# Side-chain substitutions in an antibody Fv directed at a Zobellviridae coil-containing protein

An arginine near the start of a helix marked the binding site on the target, a coil-containing protein from unclassified Zobellviridae, or possibly one domain of it. Both chains of the starting antibody Fv converged on this residue. All structures and binding effects described here were computed, and none was measured.

Target sequence: MSWLDGSEKVIRGESYRQVELKVNQFHLDKEKIGEEWEEDEAGIQCSGGRVLTKRFHIVLRRTKKSS

Starting Fv: VH: QVQLVQSGAEVKKPGSSVKVSCKASGGTYIVYIISWVRQAPGQGLEWMGWIITGRGRTNYAQKFQGRVIITADESSNTAYMELNSLKSEDTAVYYCAKDGGYNYYDDDDDDDPYSIIWGQGTMVTVSS VL: DIVLTQTPLSLPVSLGDQASISCRSSQSLLDSYSGNDLHWYLQKPGQSPKLLIYKVSNRASGVPDRFSGSGSGTDFTLKISRVEAEDLGVYFCSQEDDKMITTFGAGTKLELK

In silico complex, binder last:
């Protein structure tokens, strides 16, 4: 498992592309403050069979708090 | 207004390498996608790979895996595509294309418009 | 790999004609579980490609309303209601998958009779 310090973030978007871009910005911002985050093993997931906005999402969990 | 300006045309010998640059000007996003697409004379478009800037994550077309290296220098807003072990069939115009751009990752009601800007192209000729 | 098959490869027209270009994918796009997106580009002679239609039916900024896109599943169509001289060139469809791997159709050349 990827938990060390136990914080969680869900990033959502309208497409895989949008979520990928957001995740990359998220990691960049967190690295600047000394944090490390790990993407959930499921990766980017899509809510199928429904009419939903922002139906793509990924869960991230912090593995290192700021120093 | 974002513009992509690519380096000039090159003539190369078989077995050598080429490195094409693509400078993004007029934009300020740190995280965006640069894709590389080539077009041989009289042929269609062929995707080579992409880079997501910021952390430098890449993905390459299987055909070019092991021969292509895509990088980015964030301080100059310039992406590079290096193609190694050139052959005559690598003669083509090489395009970069920019998509996306985010300084923000929080969930909101923003649309996801697809907007892509292409560079002017760089002719690479491989001949003996 | 997803293959996009465009028909026709060449489309001779007179100015003012309607034009219709087909793109057929080897796998279903835009179903409930797919993240694949279908786009259309125009490449005029000596120029880089320019985006016309994104995500099947959305016109890019500055694209005249005589261009329209439609389709779902495996069958997609670009229509031009009244061809003008500036519309001549090669039209490509493209798709990107969940890893943003992109494939292109072979192109359709719109040219004068």
């Amino acid at each position: 498992m990827s938990w060390l310090d136990g914080s969680e973030k869900v990033i959502r978007g309208e497409s895989y592309r949008q979520v990928e871009l957001k995740v990359n910005q998220f990691h960049l911002d967190k690295e600047k403050i000394g944090e490390e985050w790990e993407e959930d093993e499921a990766g980017i997931q899509c809510s199928g069979g429904r009419v939903l906005t922002k139906r793509f999402h990924i869960v991230l969990r912090r593995t290192k708090k700021s120093s | 207004q974002v513009q992509l300006v690519q380096s000039g045309a090159e003539v190369k010998k078989p077995g050598s390498s080429v490195k094409v640059s693509c400078k993004a000007s007029g934009g300020t996003y740190i995280v965006y996608i640069i894709s590389w697409v080539r077009q041989a004379p009289g042929q269609g478009l062929e995707w080579m790979g992409w880079i997501i800037t910021g952390r430098g994550r890449t993905n390459y077309a299987q055909k070019f895996q092991g021969r292509v290296i895509i990088t980015a220098d964030e301080s100059s807003n310039t992406a590079y595509m290096e193609l190694n072990s050139l052959k005559s069939e690598d003669t083509a115009v090489y395009y970069c294309a920019k998509d996306g751009g985010y300084n923000y990752y929080d969930d909101d009601d923003d649309d996801d418009p697809y907007s892509i800007i292409w560079g002017q192209g760089t002719m690479v000729t491989v001949s003996s | 790999d997803i293959v996009l098959t465009q028909t026709p490869l060449s489309l001779p027209v007179s100015l003012g004609d309607q034009a219709s270009i087909s793109c057929r994918s080897s796998q279903s796009l835009l179903d409930s579980y797919s993240g694949n997106d279908l786009h259309w580009y125009l490449q005029k002679p000596g120029q880089s490609p320019k985006l016309l239609i994104y995500k099947v039916s959305n016109r890019a900024s500055g694209v005249p309303d005589r261009f329209s896109g439609s389709g779902s599943g495996t069958d997609f169509t670009l229509k031009i209601s009244r061809v003008e001289a500036e519309d001549l060139g090669v039209y490509f469809c493209s798709q990107e998958d969940d890893k943003m791997i992109t494939t292109f159709g072979a192109g359709t050349k719109l040219e004068l009779k």

Binder residues carry H: or L: for the heavy or light chain, and target residues have no prefix. Numbering is sequential along each chain and follows no antibody scheme. Each design was compared with the template, the best design up to that point.

## 1. H:G100K/H:D107Y/H:D110T

In CDR-H3, H:G100 grazed L21, H:D107 formed a salt bridge with R12, and H:D110 made a backbone hydrogen bond with K54. With these substitutions, the Fv was predicted to bind worse. It could not be placed reliably on the target; removing acidic groups near basic residues may have contributed.

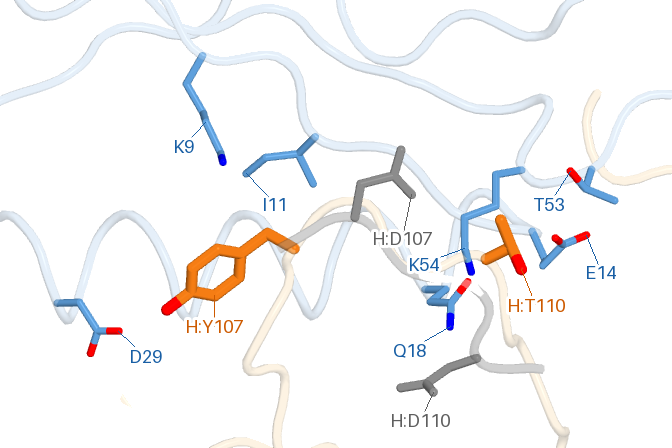
H:D107Y and H:D110T are overlaid on the template pose near K9, E14, Q18 and K54, with old side chains gray, new ones orange and target residues blue. Here and below, any dashes link polar atoms that lie close in one sampled model; the discussion ignores those that don't recur across predictions.

## 2. H:D99F

H:D99, in CDR-H3, lay against R17 and paired with its charge. Modelling estimated that phenylalanine greatly diminished binding. No dependable pose emerged, but this template probably relied on the salt bridge.

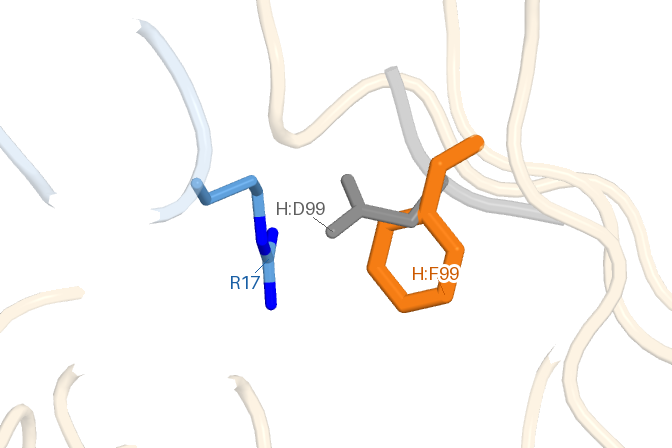
H:D99F is shown beside target R17.

## 3. H:I52S/H:D99F/H:N103Y

H:I52 in CDR-H2 rested against E20 and N24, H:D99 paired with R17, and H:N103 in CDR-H3 brushed Q25. The result was a tighter predicted binder and became the template.

In a shifted pose, the small hydroxyl side chain of H:S52 hydrogen-bonded to E20 and N24, as isoleucine's could not. H:F99 lay against R17, and H:Y103 lightly met L21, K22 and Q25. H:W50 gained contact with Y16, while H:D107 lost its bridge to R12. Since H:D99F alone had been harmful, its companions presumably accommodated or outweighed it.

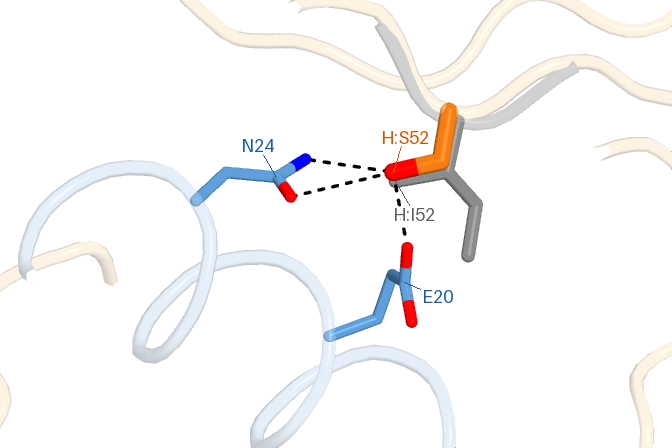
H:I52S is shown with target E20 and N24, the previous binder overlaid on the new pose.

## 4. H:T53N/H:Y103R/H:D109S

The original contacts were all slight: H:T53 with N24, H:Y103 with L21, K22 and Q25, and H:D109 with E14. The substitutions seemed to hurt predicted binding severely. No reliable pose was found, although repulsion between H:R103 and K22 was one possible cause.

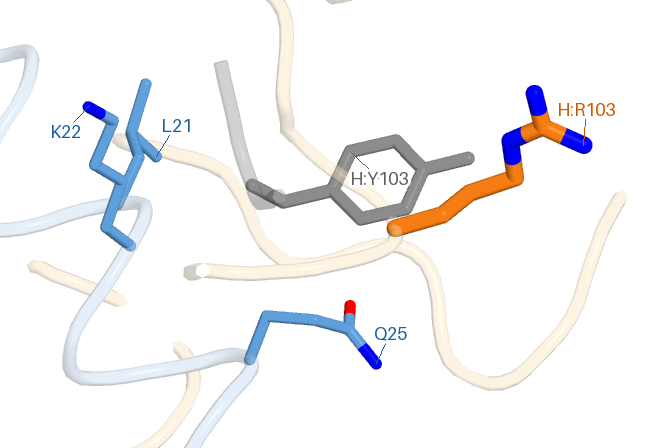
H:Y103R is overlaid on the template pose near target L21, K22 and Q25.

## 5. H:Y103N

This design restored asparagine where H:Y103 skirted L21, K22 and Q25. The reversion left the modelled hold looser, with no well-defined pose. It isolated a contribution from the tyrosine, perhaps through its larger nonpolar surface.

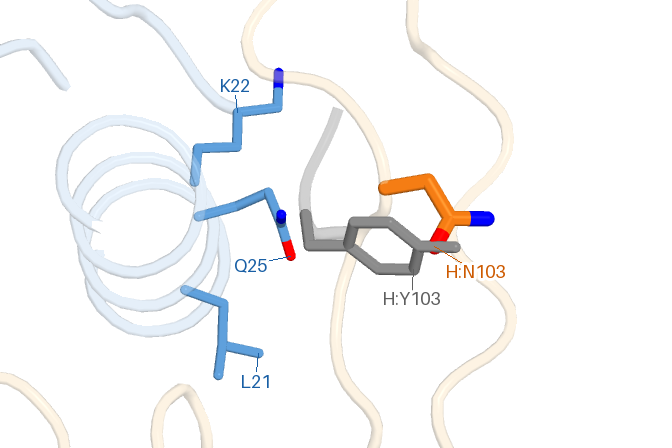
H:Y103N is shown with target L21, K22 and Q25.

## 6. H:Y103M

Methionine replaced the same lightly engaged tyrosine. The Fv was predicted to bind about as well as the template, which was retained. H:M103 still grazed K22 and Q25, suggesting that a bulky, uncharged side chain sufficed without an aromatic ring.

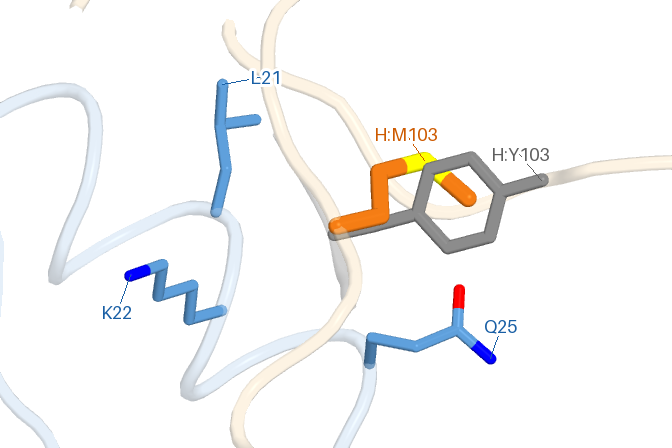
H:Y103M is shown with target L21, K22 and Q25.

## 7. H:S52M/L:Y33D

H:S52 hydrogen-bonded to E20 and N24, whereas L:Y33 in CDR-L1 had no persistent partner. Our model estimated that the pair sharply diminished binding. The pose was uncertain. Methionine probably forfeited serine's hydrogen bonds and crowded the helix, but the light-chain substitution could also have been responsible.

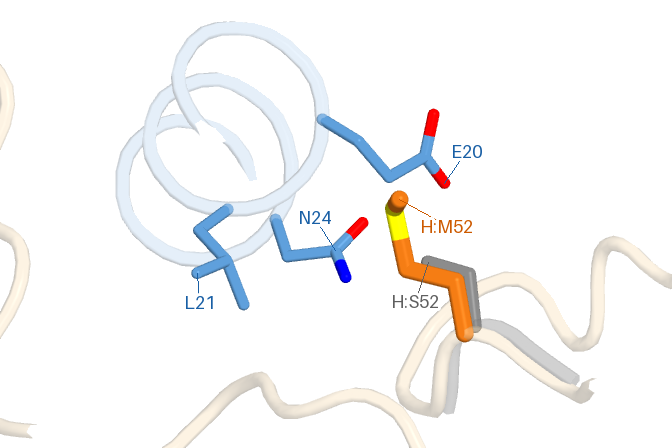
H:S52M is overlaid on the template pose near target E20, L21 and N24.

## 8. H:Y103D/L:T102W

H:Y103 bordered L21, K22 and Q25, while L:T102 in CDR-L3 made no lasting contact. This design was a looser predicted binder than the template. Neither new residue engaged the target, and H:Y105 lost its packing against I11 and F26 and its hydrogen bond to D29. A charge at H:103 may have unsettled the loop, though its effect was not isolated.

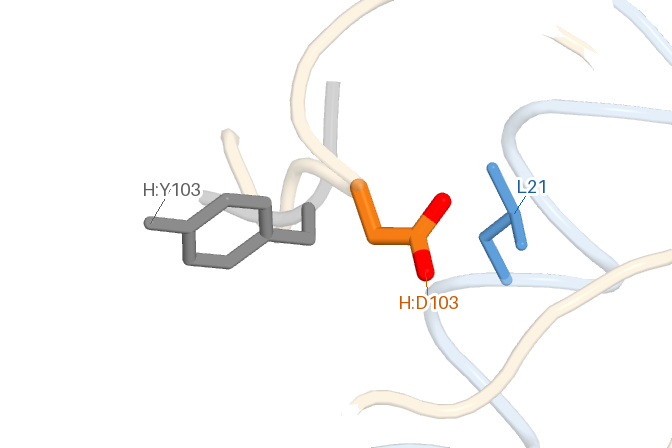
H:Y103D is shown near target L21, the template overlaid on the new pose.

## 9. H:R57K/H:D108R/L:S34P

H:R57 in CDR-H2 formed salt bridges with E20 and E39, H:D108 paired with K54, and L:S34 brushed target R55. The substitutions appeared to hurt computed binding.

H:K57 exchanged its bridges for a hydrogen bond to Y16, and H:R55 left H27 and paired with E20. H:R108 only grazed K54, as L:P34 did E14. Lysine may have been unable to span the glutamates as arginine's broad guanidinium group had, and the charge reversal beside K54 was probably also costly.

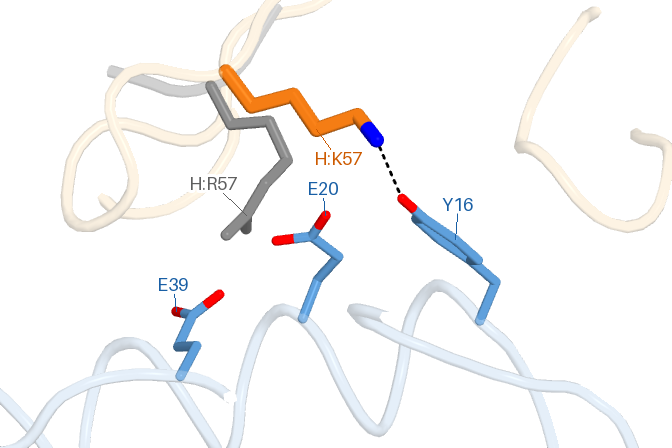
H:R57K is shown with target Y16, E20 and E39.

## 10. H:Y29F

This substitution removed the hydroxyl from H:Y29, a CDR-H1 residue without stable target contact. It left the predicted hold tighter and was carried forward. H:F29 also stayed clear of the target, but L:D37 gained a salt bridge with R17. The effect was presumably indirect, since local contacts did not explain it.

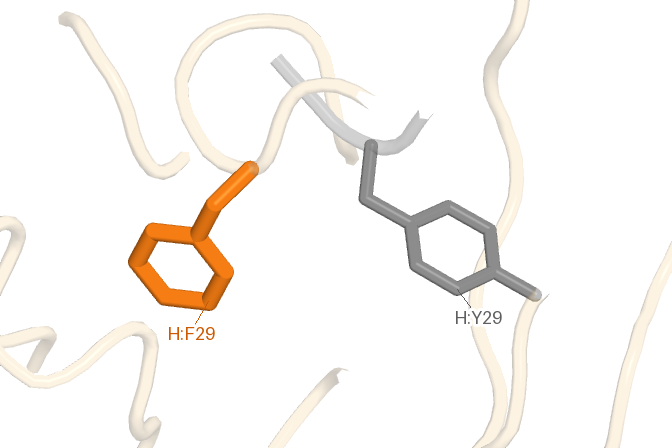
H:Y29F is shown with no target residue near enough to draw.

## 11. H:Y32N/L:M100W

H:Y32 lightly touched N24, and L:M100 in CDR-L3 lay against Y16 and R17. With both replaced, the Fv was expected to bind worse.

L:W100 kept the same partners, and H:N32 grazed L21 and N24. R17 gained hydrogen bonds with CDR-H3 but lost its salt bridges to L:D37 and L:E96. The bulky indole may have disturbed that charge pairing, although either substitution could have contributed.

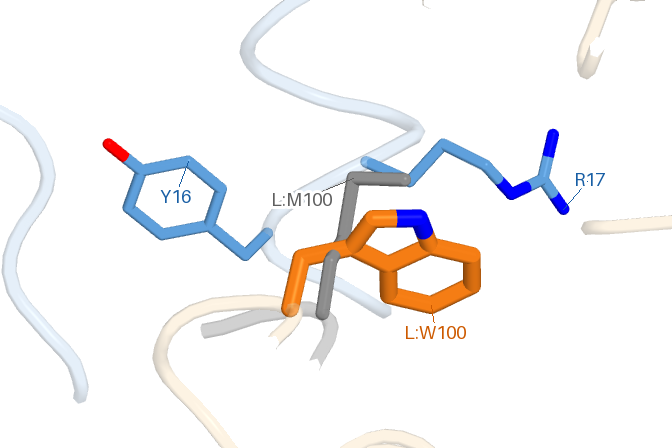
L:M100W is shown with target Y16 and R17.

## 12. H:Y103K/H:D110T/L:L30I

In the current template, H:Y103 packed against Q18, L21 and K22; H:D110 skimmed E14, and L:L30 skimmed R50 and L52. The resulting Fv was a looser binder in the prediction.

The pose moved, leaving H:K103 marginally against Q25 and D29 and H:T110 disengaged. L:I30 made a backbone hydrogen bond with R50 and H:Y102 took over the packing on Q18, L21 and K22, but H:Y105 lost its I11 contact and D29 hydrogen bond. Lysine plausibly suited the surface beside K22 poorly.

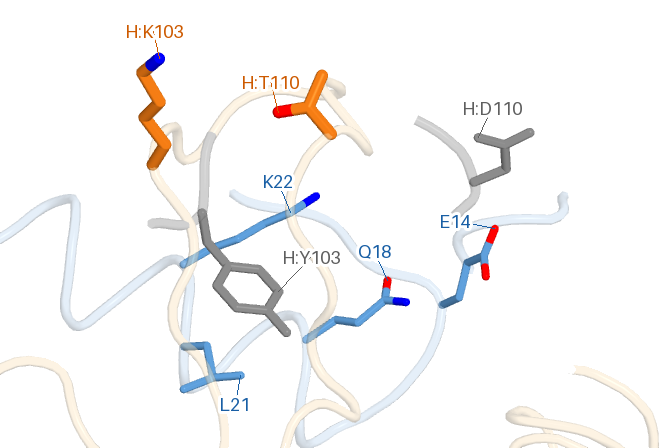
H:Y103K and H:D110T are shown with target E14, Q18, L21 and K22.

## 13. H:I30S/H:S115D

H:I30 in CDR-H1 rested on L28, while H:S115 in CDR-H3 had no regular target partner. The pair seemed to help modelled binding, and this design became the template.

H:S30 only brushed N24 and L28, and H:D115 made no stable contact. Elsewhere, H:D110 gained a hydrogen bond to Q18 and a backbone hydrogen bond with K54, although H:D111 approached the like-charged E14. A rearranged CDR-H3 may explain the gain, which could not be assigned to either substitution.

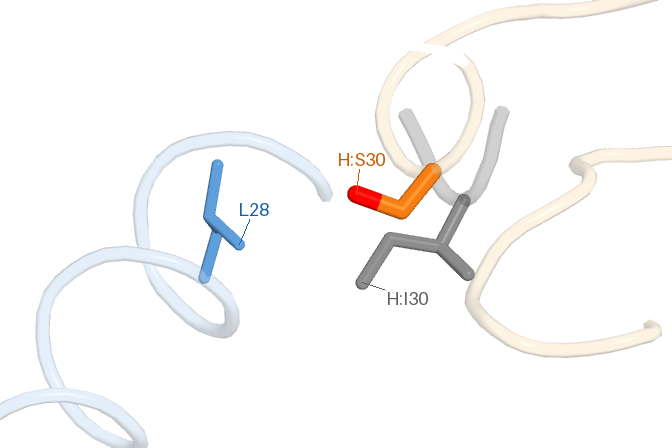
H:I30S is shown beside target L28.

## 14. H:R55Q/H:G100M

H:R55 in CDR-H2 lay against H27 and paired with E39, and H:G100 grazed L21. The substitutions left the computed hold much looser.

H:Q55 hydrogen-bonded instead to N24 and the L21 backbone, while H:M100 found no steady partner. Hydrogen bonds from H:V31, H:D107 and H:D110 to the helix disappeared. Loss of the salt bridge, of glycine's backbone freedom, or of both could account for the decline.

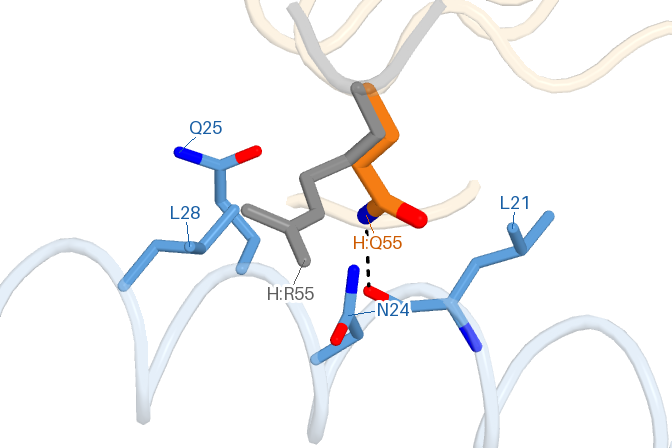
H:R55Q is shown with target L21, N24, Q25 and L28, the template overlaid on the new pose.

## 15. H:Y32W/H:D108E/H:D112P

H:Y32 brushed L21 and N24, and H:D108 brushed K54. H:D112 lay against E14 and Q18, hydrogen-bonded to S15 and formed a salt bridge with R17. With these substitutions, the Fv was predicted to bind worse.

H:W32 remained peripheral, H:E108 disengaged and H:P112 merely grazed Q18. H:D111 gained a bridge to K22, but H:D107 and H:D110 lost hydrogen bonds to the helix. Proline probably contributed by removing a well-connected carboxylate and constraining the loop.

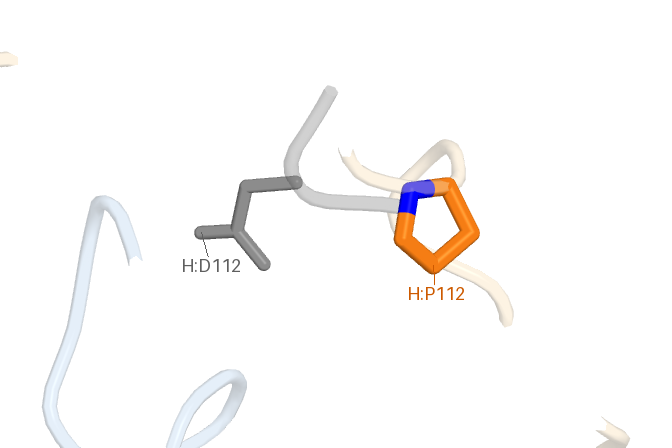
H:D112P is shown with the template overlaid on the new pose and no target residue near enough to draw.

## 16. H:Y104F/L:D31W

H:Y104 lightly met K22, and L:D31 had no persistent contact. Our model estimated essentially unchanged binding, so the template was kept. H:F104 still grazed K22, L:W31 made a backbone hydrogen bond with target R55, and E14 gained a hydrogen bond from L:S34 while parting from H:D111. The contacts did not explain the absence of a gain.

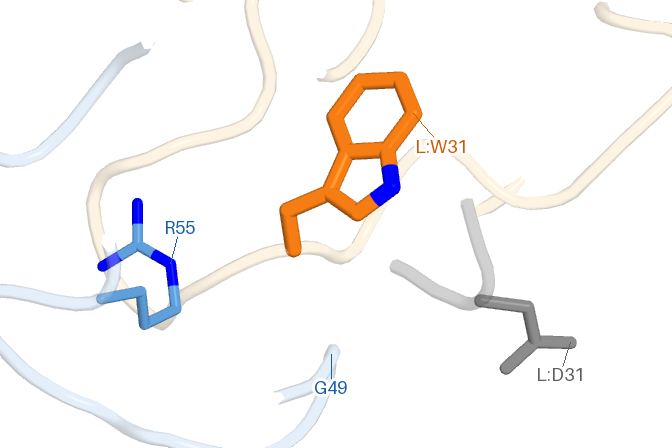
L:D31W is shown with target G49 and R55, the template overlaid on the new pose.

## The resulting Fv and the preferences of the site

Design 13 was the best overall, with far better predicted binding than the starting Fv. It carried H:Y29F/H:I30S/H:I52S/H:D99F/H:N103Y/H:S115D.

Final Fv: VH: QVQLVQSGAEVKKPGSSVKVSCKASGGTFSVYIISWVRQAPGQGLEWMGWISTGRGRTNYAQKFQGRVIITADESSNTAYMELNSLKSEDTAVYYCAKFGGYYYYDDDDDDDPYDIIWGQGTMVTVSS VL: DIVLTQTPLSLPVSLGDQASISCRSSQSLLDSYSGNDLHWYLQKPGQSPKLLIYKVSNRASGVPDRFSGSGSGTDFTLKISRVEAEDLGVYFCSQEDDKMITTFGAGTKLELK

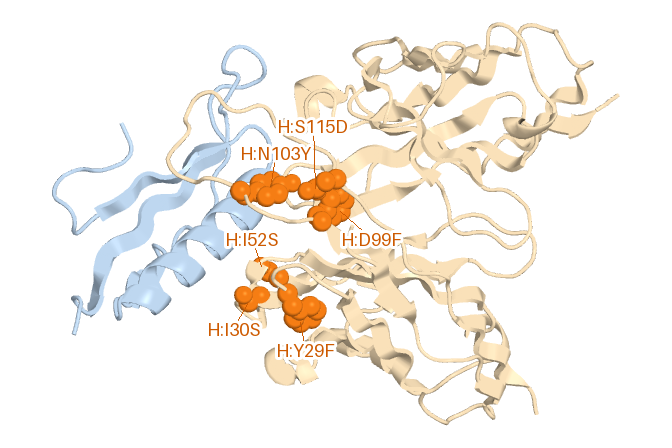
The whole final complex is shown with the target pale blue, the binder pale orange and side chains that differ from the start as orange spheres.

The predictions favored surrounding R17 with both nonpolar and acidic side chains. H:F99, H:Y114 and L:M100 supplied the packing, and H:D112, L:D37 and L:E96 the countercharge, although phenylalanine at H:99 was accepted only alongside other substitutions. Along the helix, the preferred designs had a small hydrogen-bonding residue at H:52 for E20 and N24, arginines at H:55 and H:57 for the E20 and E39 patch, and a bulky, uncharged residue at H:103. They also kept H:Y105 against I11, F26 and D29, and CDR-H3 aspartates facing K9, K22 and K54. Away from direct contact, phenylalanine was preferred to tyrosine at H:29.

The predictions disfavored H:D99F on its own and asparagine at H:103. On the weaker evidence of combined substitutions, they also argued against charge at H:103, bulk at H:52, H:100 or L:100, and replacement of the CDR-H2 arginines or the target-facing aspartates of CDR-H3.